Mutating a helical minibinder against a BLUF domain protein

The binder covered a surface of a BLUF domain-containing protein made up of a helical stretch rich in leucine and isoleucine, a neighboring strand with its flanking loops, and a helix near the end of the chain. Charged side chains lay among the nonpolar ones.

The target sequence, which may be one domain of the protein: MSLFRIVYVSDAVGDAGVGLLPLIDIIGASDRNNRRDHVTGVLMRHDGRFFQAIEGARVDLDRLLGRLRADRRHTNIRILADLVIDQRLFPGWAMAQMDASPGLERLLSEGLDHPSASASADRIVSEASRSLAAVS

The starting minibinder, 78 residues long: NKEEEELEFLRTGLRIFRLRVKQLKKLGSSEEEFEDLFEERKEALEILRKKFGKTEAIEEMMKEFEEDIEREEEEVRQ

Predicted structure:
Amino acid sequence: MSLFRIVYVSDAVGDAGVGLLPLIDIIGASDRNNRRDHVTGVLMRHDGRFFQAIEGARVDLDRLLGRLRADRRHTNIRILADLVIDQRLFPGWAMAQMDASPGLERLLSEGLDHPSASASADRIVSEASRSLAAVS
Amino acid sequence: NKEEEELEFLRTGLRIFRLRVKQLKKLGSSEEEFEDLFEERKEALEILRKKFGKTEAIEEMMKEFEEDIEREEEEVRQ
């Protein structure tokens, strides 16, 4: 079975983009579901957007993406990457929540609406993975 | 049941808090950034204390969360 990573950005709806309590709710449900389905990943929230990377088997990621598209807390899901991968970048993290570091803020705000959005997404994912490894 | 959901919510919040503290420490963040984080979490716990049930388990989890915040505050100020 091949392993995949999907990376997307979306627009948060209402308080989901800023409130701590909605964020806790999102992360809790994600952690529970992803542990069940052997999915790993990271979620960032910045400037009213969600940026997420998810890793797992094709069928599990496609089912999760279906749920994400039905989730009314965000809209305008844009797939930035859908890759076959050799190993997980977020092993042990059913859903890590990270805030943007100063170096990533501009990429999250501006770099994902540009022709180079894929490269920006790669940089964000790589930095998030490195940061999580450093605090594990 | 409602208590289990409330406990899971608090555990998730504590896990997010602990990770955020580690991230701020790794980034060499300012005392002000830490204080903003601590204030936000204290305010959230006040809201939840009014909203959630008053069971022993809930009160113990909220107390654990509050103590964790206080411990990190003391560490940052040293």

Every structure and binding outcome described here was predicted by computer, and none was measured. Each round mutated the baseline, meaning the best design up to that point.

Round 1 made F38I/R41Y in the binder's second helix. Phe38 had no stable contact with the target, while Arg41 lay against target Leu20. Predicted affinity increased, and the double mutant became the baseline. Tyr41 also rested on Leu20, and Ile38 stayed out of the interface. An aromatic ring plausibly covers a leucine better than a flexible, charged arginine does, although this round did not separate the two mutations.

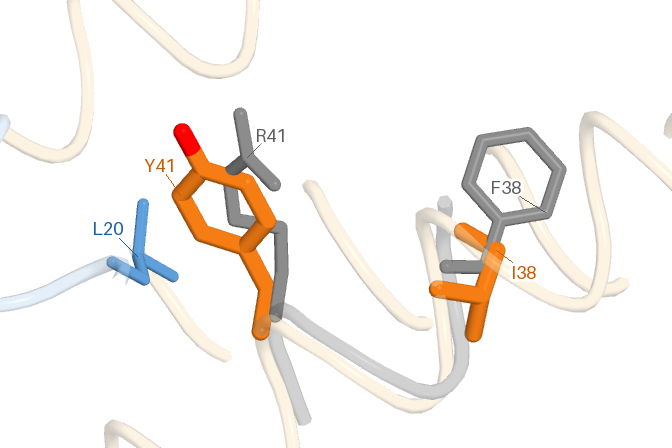
R41Y/F38I near target Leu20, with old side chains in gray, new ones in orange and target residues in blue. Each close-up shows one of several predicted models, with close polar atoms joined by dashes; only those that persist from model to model count as bonds in the text.

Round 2 introduced L19F/K22D in the first helix, where Leu19 touched target Trp93 and Lys22 touched target Val135. Predicted affinity decreased sharply. Phe19 reached target Trp93, Leu132 and Val135, but Asp22 only grazed Val135, and binder Gln23 lost its hydrogen bond to the backbone of target Gln97. The larger ring may have displaced the helix, and aspartate lacks the long nonpolar stem that lysine can lay against a valine.

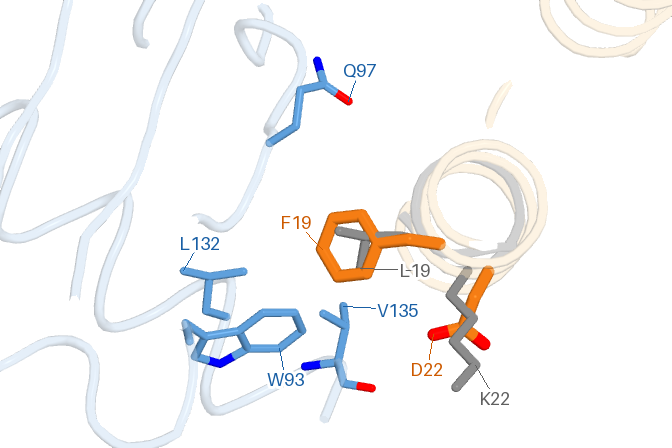
L19F/K22D with target Trp93, Gln97, Leu132 and Val135.

Round 3 tested I16L, at a first-helix residue that sat against target Ile24 and Ile27. The mutation increased predicted affinity and was carried forward. Leu16 met target Leu23 and Gln97 instead, and binder Leu19 also gained contact with Gln97. Leucine has the same size as isoleucine but branches farther from the backbone, which may have helped it reach between the target's helix and strand.

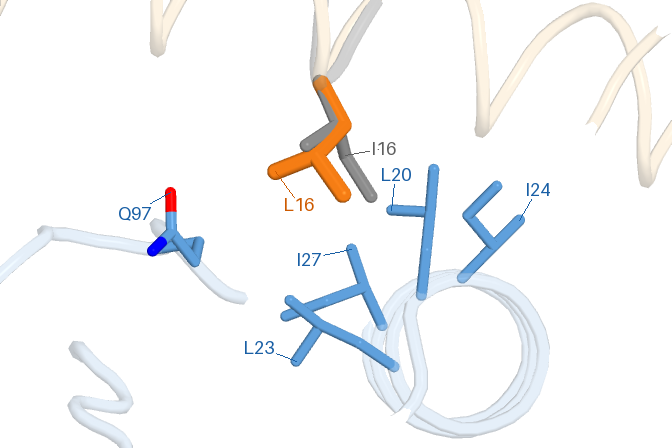
I16L among target Leu20, Leu23, Ile24, Ile27 and Gln97.

Round 4 paired G13H/L27G in the first helix. Gly13 had only brushed target Ile24, and Leu27 had only brushed target Ser101. A large decrease in predicted affinity followed. The binder could not be placed reliably on the target, so there were no new contacts to read. Histidine may have been too bulky beside Ile24, or the new glycine may have loosened the helix.

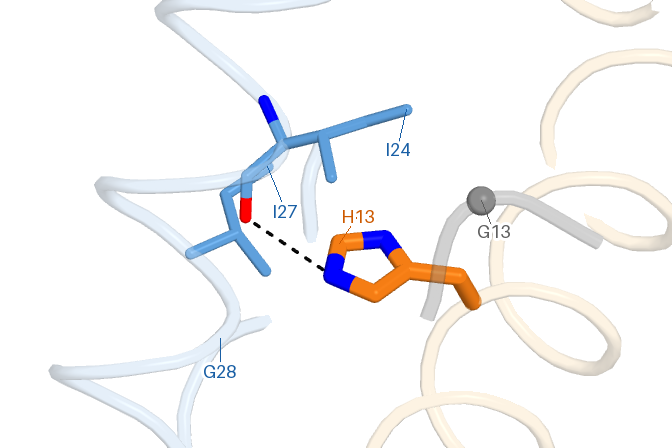
G13H beside target Ile24, Ile27 and Gly28.

Round 5 combined T12E/L16G/E40K/Y41F. Binder Thr12 had nestled against target Ile24, Ile27 and Gly28, Leu16 against target Leu23 and Gln97, and both Glu40 and Tyr41 against target Leu20. Predicted affinity decreased steeply, and no trustworthy arrangement of the complex emerged. Pushing a charge into a snug nonpolar site and removing the leucine side chain were both plausible causes, but the blame could not be assigned.

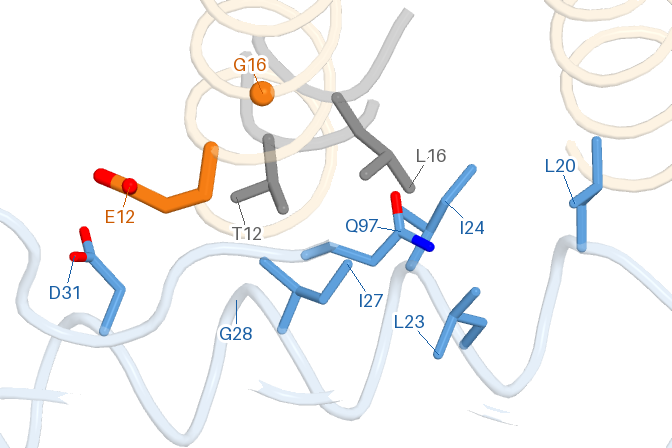
T12E/L16G with target Leu20, Leu23, Ile24, Ile27, Gly28, Asp31 and Gln97.

In round 6 the mutations were R15G/L48N. Arg15 formed a salt bridge with target Asp31, and Leu48, on the second helix, leaned on target Leu21. The pair decreased predicted affinity. Gly15 made no lasting contact, and Asn48 hardly reached Leu21. Binder Glu8 gained a salt bridge with target Arg32, but binder Leu19 and Arg20 slipped off target Gln97. Poorer cover for Leu21 or a more flexible first helix could account for the loss.

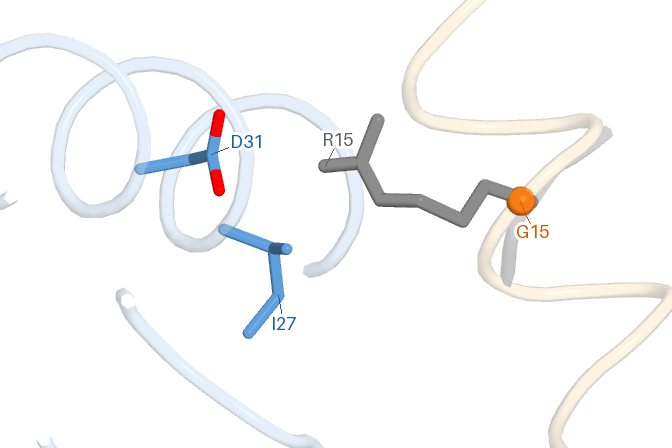
R15G near target Ile27 and Asp31.

Round 7 made F9I in the first helix, where Phe9 spread across target Leu21, Ile24 and Asp25. This single mutation decreased predicted affinity greatly. Ile9 kept only a faint contact with Ile24. Binder Ala44 and Ile47 gained contacts around target Leu20 and Leu21, while binder Leu19 and Arg20 lost theirs with target Gln97. The broad ring apparently covered a patch that a smaller branched side chain could not, even a nonpolar one.

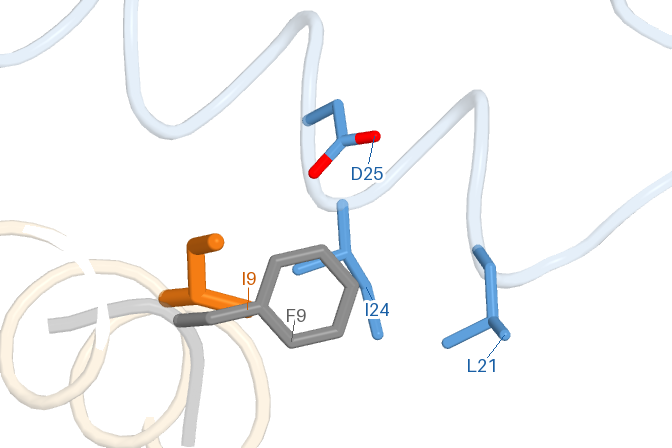
F9I against target Leu21, Ile24 and Asp25.

Round 8 tried R15Q/Q23Y/K26R/L48P. In the baseline, Arg15 paired with target Asp31, and Gln23 hydrogen-bonded to the backbone of target Gln97 and Asp99 while touching Met98. Lys26 lay on target Ala134 and Val135, and Leu48 on target Leu21. Predicted affinity decreased. Tyr23 touched target Met98, Leu132 and Val135 without the hydrogen bonds, Arg26 kept the lysine's partners, and Gln15 and Pro48 held no stable contacts. The lost backbone bonds and a proline within a helix were both likely costs.

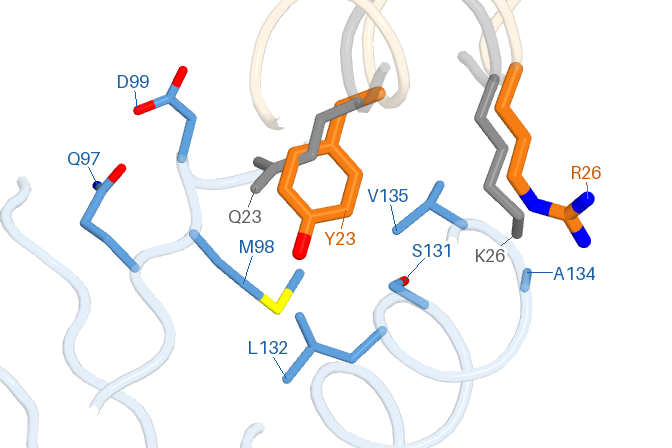
Q23Y/K26R with target Gln97, Met98, Asp99, Leu132, Ala134 and Val135.

Round 9 brought R20Q/K26Y/L27N/E35L. Binder Arg20 touched target Gln97 and formed a salt bridge with Asp99, Lys26 rested on target Ala134 and Val135, Leu27 skimmed target Ser101, and Glu35 had no regular partner. Predicted affinity increased, and all four mutations entered the baseline. Tyr26 covered Ala134 and Val135, Gln20 and Asn27 made only glancing contacts, and Leu35 made no stable ones. Binder Ala44 and Ile47 also settled onto target Leu21. A ring may suit the small nonpolar side chains opposite position 26, but no mutation could be credited alone. The gain came despite the loss of a salt bridge.

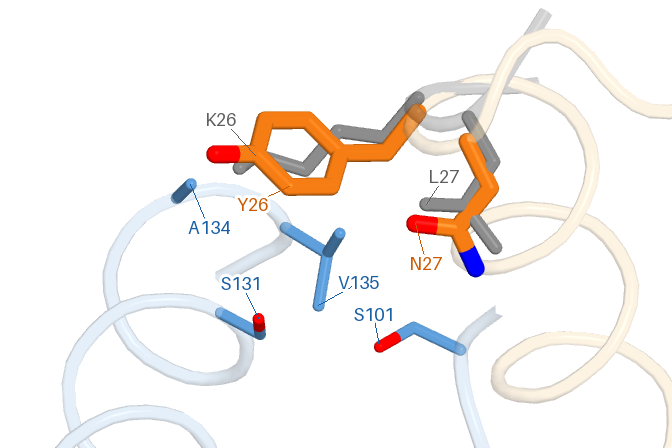
K26Y/L27N near target Ser101, Ser131, Ala134 and Val135.

Round 10 examined Q23P, at the binder glutamine that bonded to the backbone of target Gln97 and Asp99 and touched Met98. The result was a large decrease in predicted affinity. Pro23 made no persistent contact, binder Leu19 left target Gln97, and binder Tyr26 left target Ala134 and Val135. Proline cannot reproduce the amide's hydrogen bonds and tends to kink helices, which would explain why the damage spread.

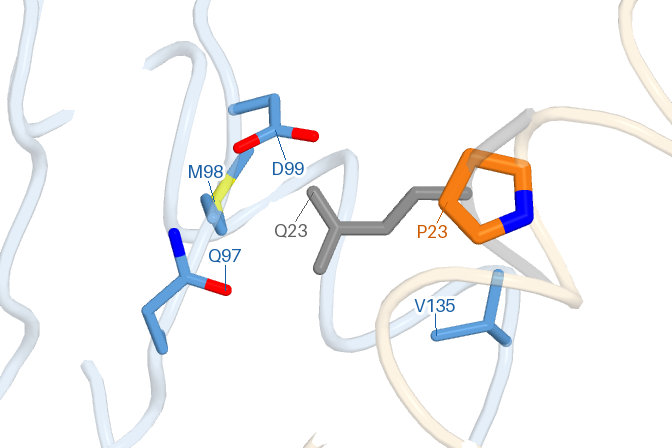
Q23P facing target Gln97, Met98, Asp99 and Val135.

Round 11 made E8A/Y41S. Glu8 had only marginal contact with target Arg32, whereas Tyr41 lay on target Leu20. Predicted affinity decreased. Ala8 had no stable partner and Ser41 scarcely met Leu20, although binder Leu16 now touched that leucine and binder Glu40 hydrogen-bonded to its backbone. Losing the ring seemed the likelier cause, since Glu8 had been so lightly engaged.

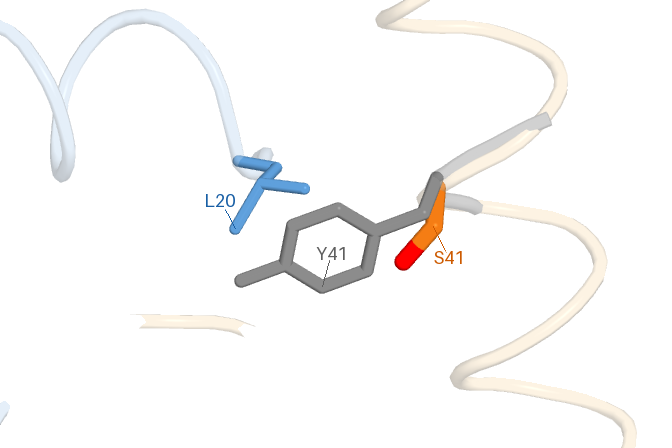
Y41S beside target Leu20.

Round 12 tested L16F, where the binder's leucine contacted target Leu23 and Gln97. The substitution decreased predicted affinity. Phe16 kept those partners and added target Leu20 and Ile27, but binder Leu19 lost contact with Gln97. The ring may have crowded the site, so touching more of the target did not amount to a better fit.

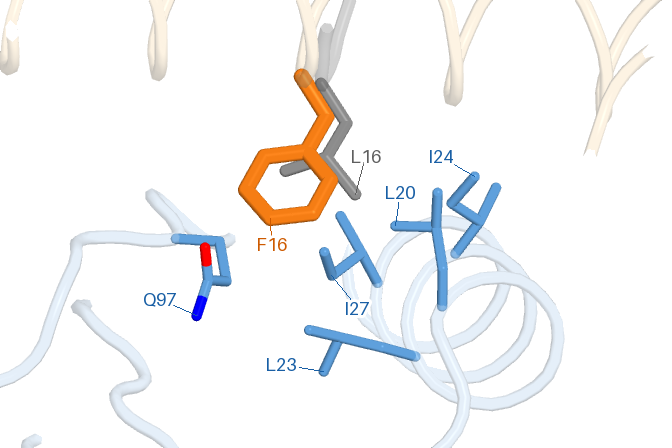
L16F among target Leu20, Leu23, Ile24, Ile27 and Gln97.

Round 13, L16I, replaced the same leucine, against target Leu23 and Gln97, with the starting residue. Predicted affinity was essentially unchanged, and the baseline kept Leu16. Ile16 returned to target Ile24 and Ile27, binder Leu19 traded target Gln97 for Leu132, and binder Ala44 left target Leu21. Leucine's advantage in round 3 may therefore have depended on the surrounding sequence, which had since changed.

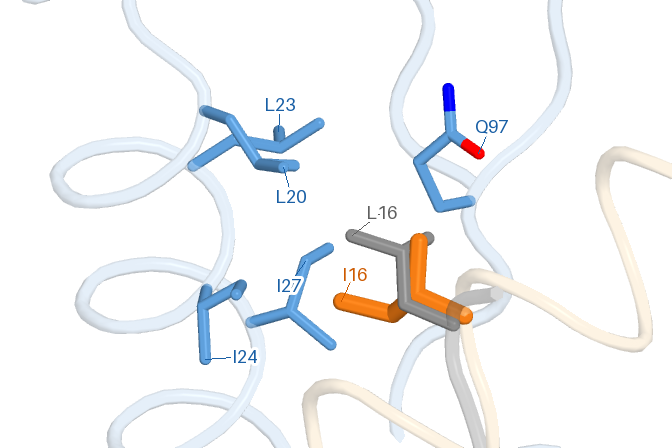
L16I among target Leu20, Leu23, Ile24, Ile27 and Gln97.

Round 14 applied R15K to the arginine that formed a salt bridge with target Asp31. Predicted affinity held about level, and Arg15 was retained. Lys15 kept the positive charge but made no stable contact. The salt bridge thus seemed to contribute little, suggesting that its loss alone did not explain rounds 6 and 8.

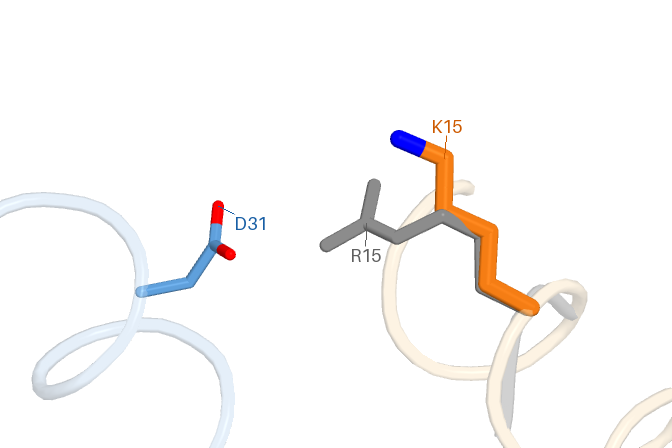
R15K opposite target Asp31.

Round 15 made Y41I at the binder tyrosine covering target Leu20. Predicted affinity decreased. Ile41 still contacted Leu20, and binder Gln20 gained a hydrogen bond to target Gln97, so the contacts did not explain the loss. Together with round 11, the result suggested that tyrosine's broad face suits this spot better than a smaller side chain.

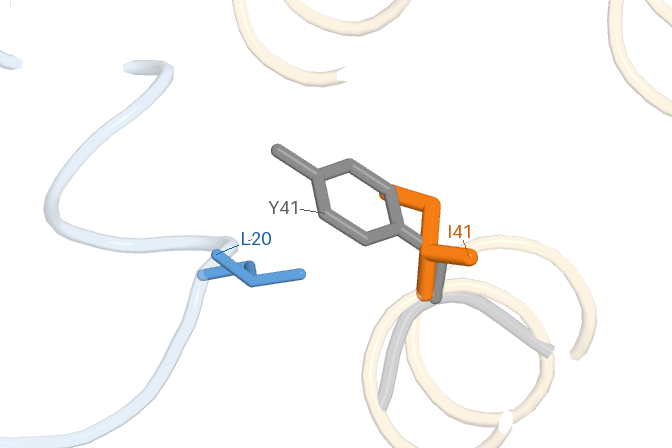
Y41I beside target Leu20.

Round 16 introduced E40L at the neighboring glutamate, which also lay against target Leu20. There was no appreciable change in predicted affinity, and the mutation was not kept. Leu40 maintained that contact, while binder Ala44 lost target Leu21. The carbon stem of glutamate may already have supplied what nonpolar contact this position could offer.

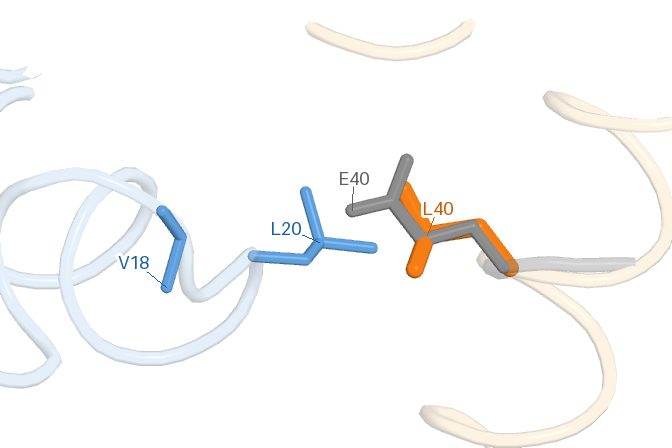
E40L near target Val18 and Leu20.

Round 17 tried L16R, replacing the leucine that met target Leu23 and Gln97. Predicted affinity decreased by a wide margin. Arg16 touched target Leu23, Ile27 and Gln97 and hydrogen-bonded to Gln97, but binder Gln23 lost its bond to that residue's backbone. The new bond probably could not repay both this loss and the cost of placing a charge among nonpolar side chains.

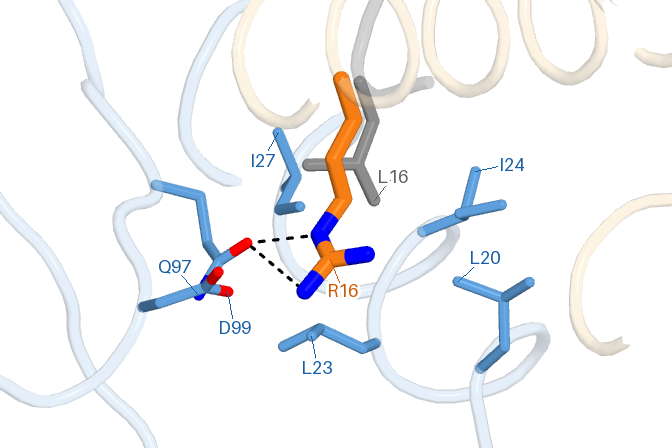
L16R among target Leu20, Leu23, Ile24, Ile27, Gln97 and Asp99.

Round 18 made G13A, where the binder's glycine lightly touched target Ile24. Predicted affinity stayed about the same, and Gly13 remained. Ala13 made firmer contact with Ile24. There appeared to be room for a methyl group, but no clear benefit from it.

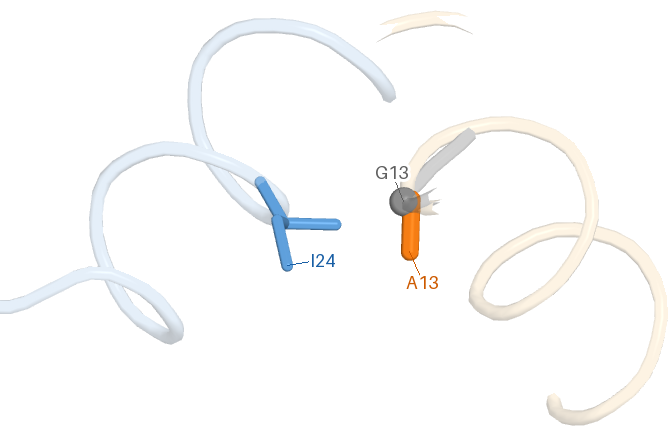
G13A beside target Ile24.

The best design overall was the baseline established in round 9. It carried I16L/R20Q/K26Y/L27N/E35L/F38I/R41Y, its interface was modelled with confidence, and its predicted affinity was far higher than that of the starting design.

Its sequence: NKEEEELEFLRTGLRLFRLQVKQLKYNGSSEEEFLDLIEEYKEALEILRKKFGKTEAIEEMMKEFEEDIEREEEEVRQ

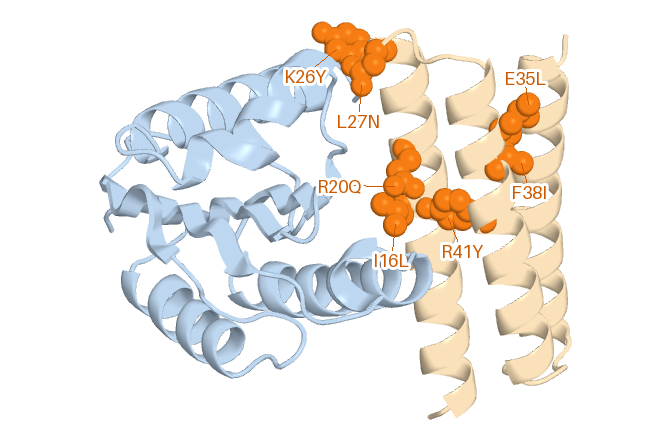
The whole final complex, with the target in pale blue, the binder in pale orange and side chains that differ from the start as orange spheres.

Against this target, the predictions favored a first helix with well-fitted side chains along one face: a broad Phe9 over target Leu21, Ile24 and Asp25, a medium aliphatic leucine or isoleucine at position 16, and Gln23 hydrogen-bonding to the backbone of target Gln97 and Asp99. The best design also placed a small Thr12 by target Gly28, Leu19 on target Trp93, and Lys22 and Tyr26 against target Val135, although these positions were only changed in combinations. On the second helix, the predictions favored Tyr41 on target Leu20, with the binder's nonpolar Ala44, Ile47 and Leu48 around target Leu21. Salt bridges seemed less important, and the binder tolerated lysine at 15, leucine at 40 and alanine at 13. The predictions argued against shrinking the rings at 9 and 41, putting an aromatic or charged side chain at 16, and placing proline in an interface helix. Every variant with a new helical glycine also fared worse, though always in the company of other mutations.